# Nanobody variants against a pseudomurein-binding repeat protein

The target, a pseudomurein-binding repeat protein from Methanobacteriaceae, or one domain of it: MTYLTLDEYREMVNEIIEIRNTTGEMPEYAQICNITIPRENYCNMIERVNKFILEMGRSPRSIEIG

The starting nanobody: QLQLVESGGGLVQAGGSLRLSCTASGFVLEQGWFRQGPGKEREFVASIDILTGSTYYADSVKGRFTISRDNAKNTLYLQMNSLKSEDTAVYYCAAISNRPYIYSSGSRSGLYWGKGTRVTVSS

The site is mostly helical. It mixes hydrophobic target residues, including Leu6, Val13, Ile17, Ile53 and Leu54, with polar Asn14 and Asn50 and charged Asp7, Arg10 and Glu47.

All structures and binding effects described here are predicted rather than measured. Each candidate changes the template, meaning the best nanobody so far. Numbering runs sequentially along each chain, not by an antibody scheme, and CDR1, CDR2 and CDR3 are the nanobody's binding loops.

1. Problem: What happens on changing threonine 52 to tyrosine in CDR2 and proline 100 to valine in CDR3? Solution: The modelled interface deteriorates sharply, and no reliable pose emerges. In the template, Thr52 rests on target Cys43, while Pro100 grazes target Arg10. Tyrosine may be too bulky here, though either change could be responsible.

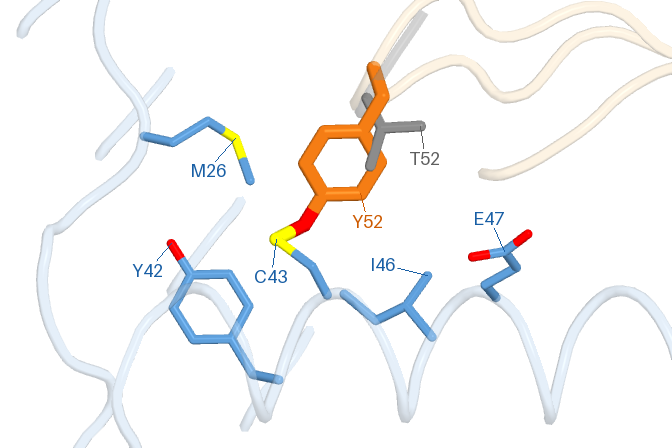
Threonine 52 to tyrosine near target Cys43 and Glu47, with the old side chain gray, the new orange and target residues blue. In every panel, a dashed line is a polar contact in that particular model; some don't hold up in repeat predictions, and the text doesn't count them.

2. Problem: How about leucine 51 to tryptophan with glycine 110 to asparagine? Solution: The modelled interface deteriorates badly, leaving the nanobody's placement uncertain. Its Leu51 normally nestles against target Ile17, Arg20 and Met26, whereas its Gly110 makes no lasting contact. Crowding by tryptophan or loss of glycine's flexibility could explain this.

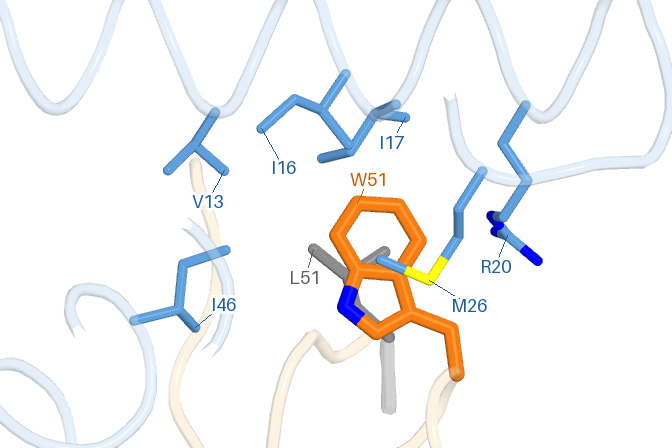
Leucine 51 to tryptophan, beside target Ile17, Arg20 and Met26.

3. Problem: What follows from isoleucine 50 to valine and arginine 108 to lysine? Solution: The modelled interface improves, and both changes enter the template. Binder position 50 skims target Arg20 either way. In CDR3, Arg108 only brushes target Arg10 and Ser59, but its replacement's backbone hydrogen-bonds to that Arg10. The bond may help, although neither change is tested alone.

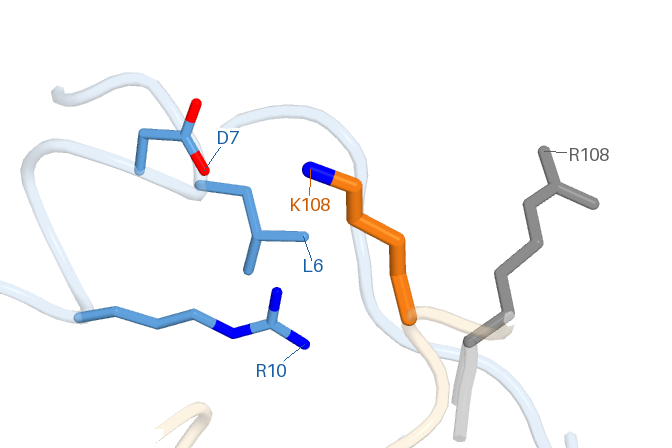
Arginine 108 to lysine, near target Leu6, Asp7 and Arg10.

4. Problem: How does aspartate 49 to histidine fare in CDR2? Solution: It causes a large deterioration in the modelled interface, with no dependable pose. The template's Asp49 hydrogen-bonds to target Asn50 but lies near the like charge of target Glu47. Histidine removes that negative charge, yet its ring may not fit.

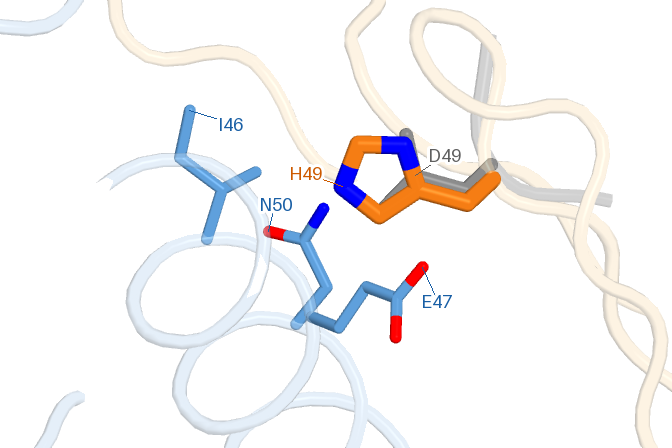
Aspartate 49 to histidine, with target Ile46, Glu47 and Asn50.

5. Problem: What about serine 47 to aspartate, just before CDR2? Solution: The modelled interface deteriorates steeply, and the pose becomes uncertain. Binder Ser47 lies at the edge of target Leu54, a hydrophobic neighbor that probably offers a charged group poor surroundings.

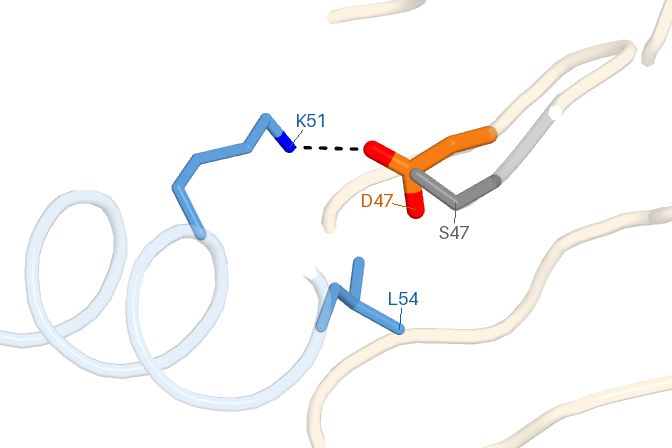
Serine 47 to aspartate, beside target Lys51 and Leu54.

6. Problem: What comes of serine 54 to threonine plus asparagine 98 to arginine? Solution: The modelled interface deteriorates severely, without a credible pose. The template's Ser54 hydrogen-bonds to target Glu47. Its Asn98, in CDR3, lies against target Arg10 and Val13 and hydrogen-bonds to the target's Asn14 and Arg10 backbone. A long, positive arginine may disrupt this arrangement, but threonine could contribute too.

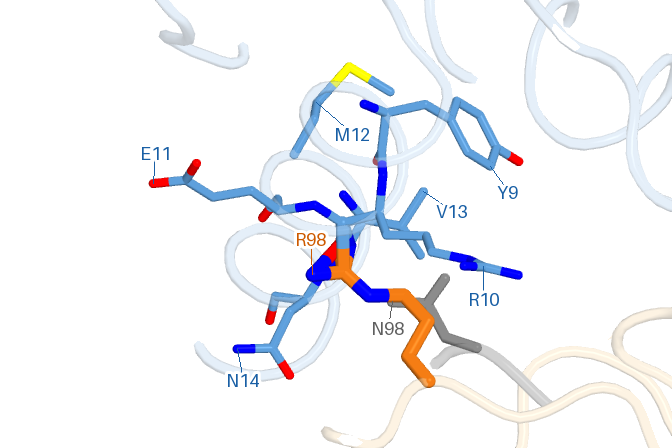
Asparagine 98 to arginine, among target Arg10, Val13 and Asn14.

7. Problem: And asparagine 98 to methionine alone? Solution: The modelled interface deteriorates. Binder Met98 leans on target Tyr9, Arg10 and Val13 but makes neither of asparagine's hydrogen bonds. Hydrophobic contact apparently cannot replace the amide's polar pairing.

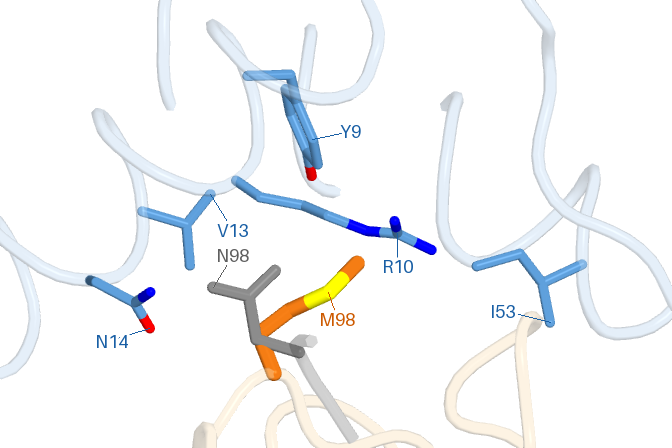
Asparagine 98 to methionine, with target Tyr9, Arg10, Val13 and Asn14.

8. Problem: What do threonine 52 to leucine and isoleucine 96 to aspartate do together? Solution: They make the modelled interface far worse, and no pose is convincing. The template's Thr52 touches target Cys43 and hydrogen-bonds to target Glu47, while its Ile96 sits against target Asn50, Ile53 and Leu54. Removing a hydroxyl and burying a charge are both plausible costs.

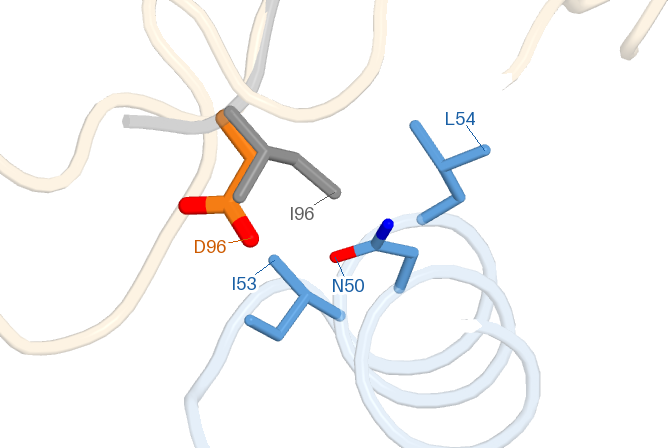
Isoleucine 96 to aspartate, overlaid near target Asn50, Ile53 and Leu54.

9. Problem: What is the effect of asparagine 98 to tyrosine? Solution: The modelled interface deteriorates greatly, and the nanobody cannot be placed reliably. A large, rigid ring probably cannot reproduce asparagine's bonds to the target helix, and may be harder to accommodate than flexible methionine.

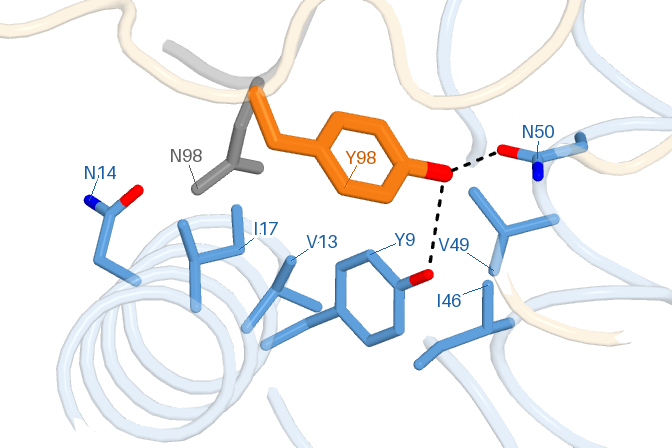
Asparagine 98 to tyrosine, near target Tyr9, Val13 and Asn14.

10. Problem: How does asparagine 98 to phenylalanine combine with serine 109 to tyrosine? Solution: A sharp deterioration of the modelled interface follows, with the pose unresolved. The template's Ser109 touches target Arg58, and its backbone hydrogen-bonds to target Ser59. Given candidate 9, a ring at binder position 98 may be explanation enough, leaving the other change's effect unknown.

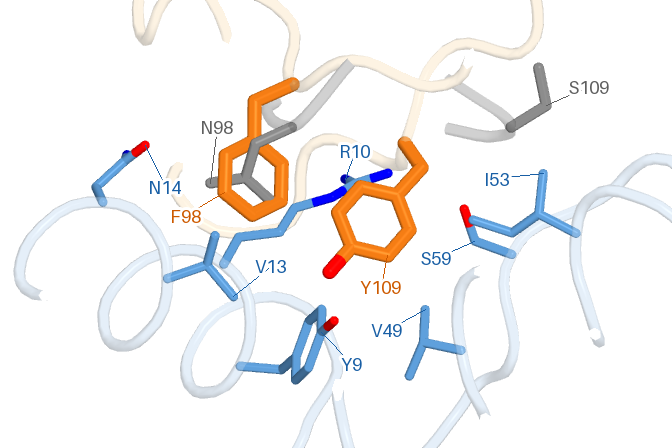
Asparagine 98 to phenylalanine and serine 109 to tyrosine, overlaid near target Arg10, Asn14 and Ser59.

11. Problem: What about leucine 51 to isoleucine with tyrosine 56 to isoleucine? Solution: The modelled interface deteriorates heavily, leaving no trustworthy pose. Branching nearer the backbone may spoil binder position 51's fit against target Ile17, Arg20 and Met26. Binder Tyr56 scarcely reaches target Glu47, but losing its ring could also matter.

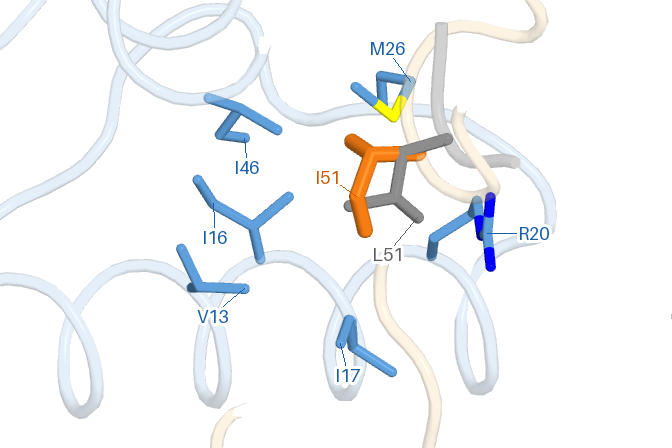
Leucine 51 to isoleucine, beside target Ile17, Arg20 and Met26.

12. Problem: How does phenylalanine 27 to histidine fare in CDR1? Solution: Here the modelled interface deteriorates. Both rings rest on target Ile17, so the contacts alone do not explain it. The more polar histidine is presumably a poorer partner for that hydrocarbon side chain.

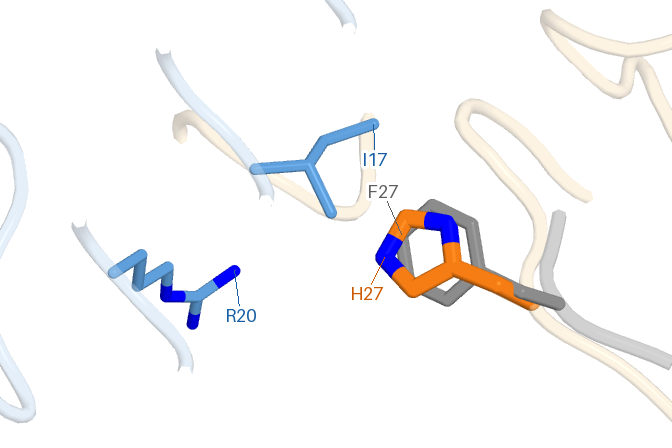
Phenylalanine 27 to histidine, with target Ile17 and Arg20.

13. Problem: What does serine 109 to isoleucine do in CDR3? Solution: It improves the modelled interface and joins the template. Binder Ile109 keeps the backbone hydrogen bond to target Ser59 and trades contact with target Arg58 for target Leu6, Tyr9, Arg10 and Ile53. It seems to cover a largely hydrophobic patch beyond serine's reach.

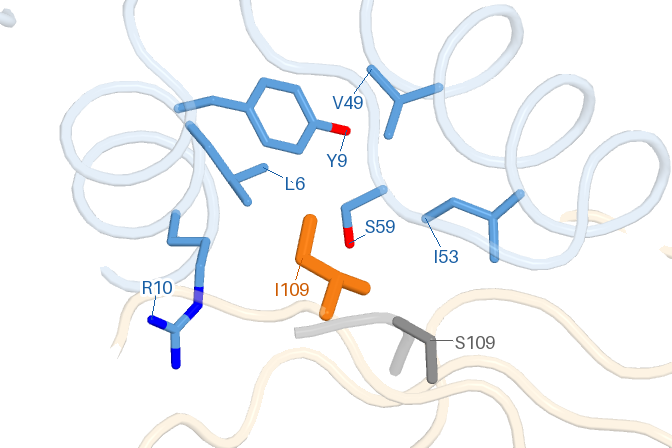
Serine 109 to isoleucine, overlaid near target Leu6, Tyr9, Arg10 and Ile53.

14. Problem: What if proline 100 to alanine accompanies isoleucine 109 to serine? Solution: The modelled interface holds roughly steady, and the template stays. Binder Ala100 loses proline's faint touch on target Arg10, while binder Ser109 leaves the hydrophobic patch for target Arg58. Alanine might offset the lost packing, but the contacts do not show how.

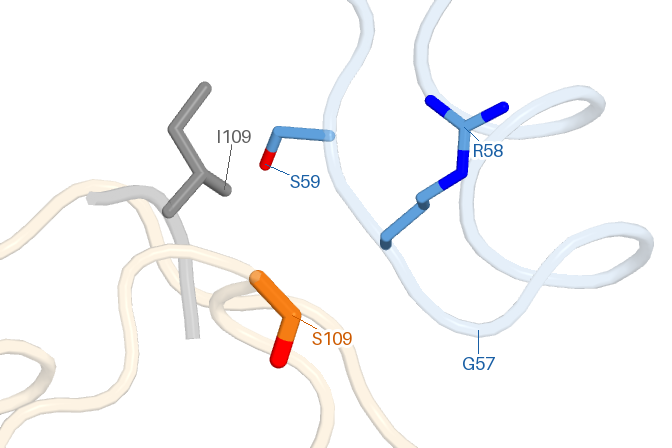
Isoleucine 109 to serine, overlaid near target Gly57, Arg58 and Ser59.

15. Problem: How about isoleucine 109 to threonine with leucine 111 to asparagine? Solution: The modelled interface deteriorates drastically, and the pose is uncertain. Both template residues press against target Ile53, so making them polar together probably strips hydrophobic cover from that helix.

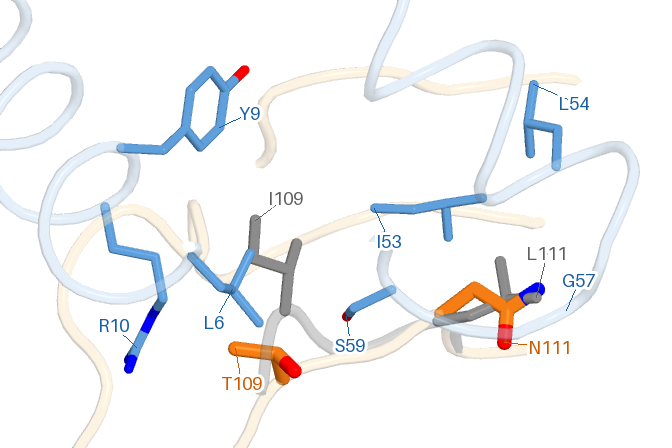
Isoleucine 109 to threonine and leucine 111 to asparagine, overlaid near target Leu6, Tyr9 and Ile53.

16. Problem: What results from arginine 99 to asparagine and serine 107 to threonine? Solution: The modelled interface deteriorates by a wide margin. Binder position 99 loses its glancing contact with target Arg10. Binder Ser107 hydrogen-bonds to target Asp7, whereas threonine merely grazes target Arg10. The lost bond may matter, but the two changes cannot be separated.

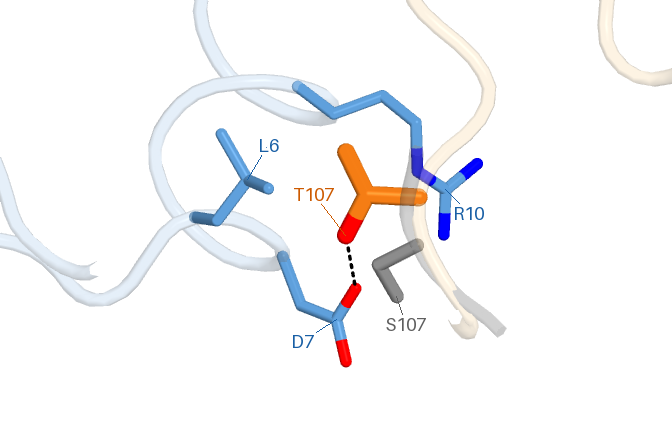
Serine 107 to threonine, near target Leu6, Asp7 and Arg10.

17. Problem: What happens with aspartate 49 to asparagine? Solution: The modelled interface improves, and the change is kept. Binder Asn49 gives up the hydrogen bond to target Asn50 and only brushes that residue and target Ile46 and Glu47. The likely benefit is ending repulsion from that glutamate without histidine's bulk. Nearby, binder Tyr56 settles against target Glu47, binder Thr52 loses its bond and packing there, and binder Leu51 leaves target Ile17.

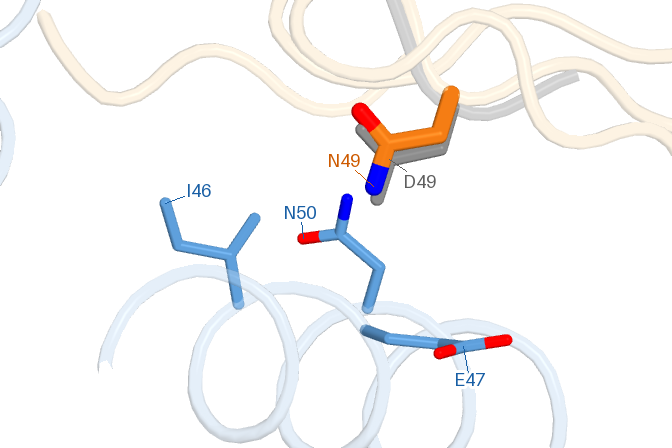
Aspartate 49 to asparagine, with target Ile46, Glu47 and Asn50.

Candidate 17 is the best overall, carrying Asn49, Val50, Lys108 and Ile109. Its modelled interface is far better than the starting one, although confidence in that interface is only moderate.

Its sequence: QLQLVESGGGLVQAGGSLRLSCTASGFVLEQGWFRQGPGKEREFVASINVLTGSTYYADSVKGRFTISRDNAKNTLYLQMNSLKSEDTAVYYCAAISNRPYIYSSGSKIGLYWGKGTRVTVSS

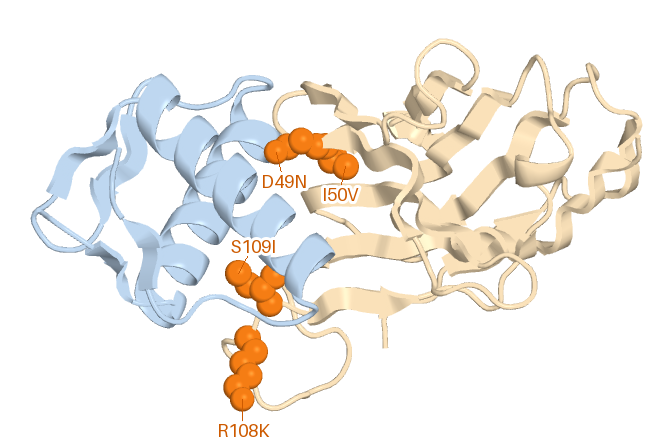
The final complex, with the target pale blue, the nanobody pale orange and side chains that differ from the start as orange spheres.

The predictions favor hydrophobic cover across the target's helices. Binder Phe27 and Leu29 meet target Ile17 and Val13, binder Leu51 meets target Arg20 and Met26, and binder Phe34, Ile96 and Leu111 gather around target Ile53 and Leu54. Binder Ile109 extends this cover to target Leu6 and Tyr9, though serine does about as well when paired with binder Ala100.

They also favor well-matched polar side chains, most clearly binder Asn98 against target Arg10 and Asn14, and small, neutral binder Asn49 beside target Glu47. The final model adds hydrogen bonds from binder Glu30, Tyr56 and Ser107 to target Asn50, Glu47 and Asp7, respectively, none tested in isolation.

On the binder, the predictions argue against negative charge at positions 47 and 49, bulkier residues at 49 and 98, and histidine at 27. Paired changes suggest, less firmly, avoiding larger or differently branched residues at 51 and 52 and polar ones at 96 and 111.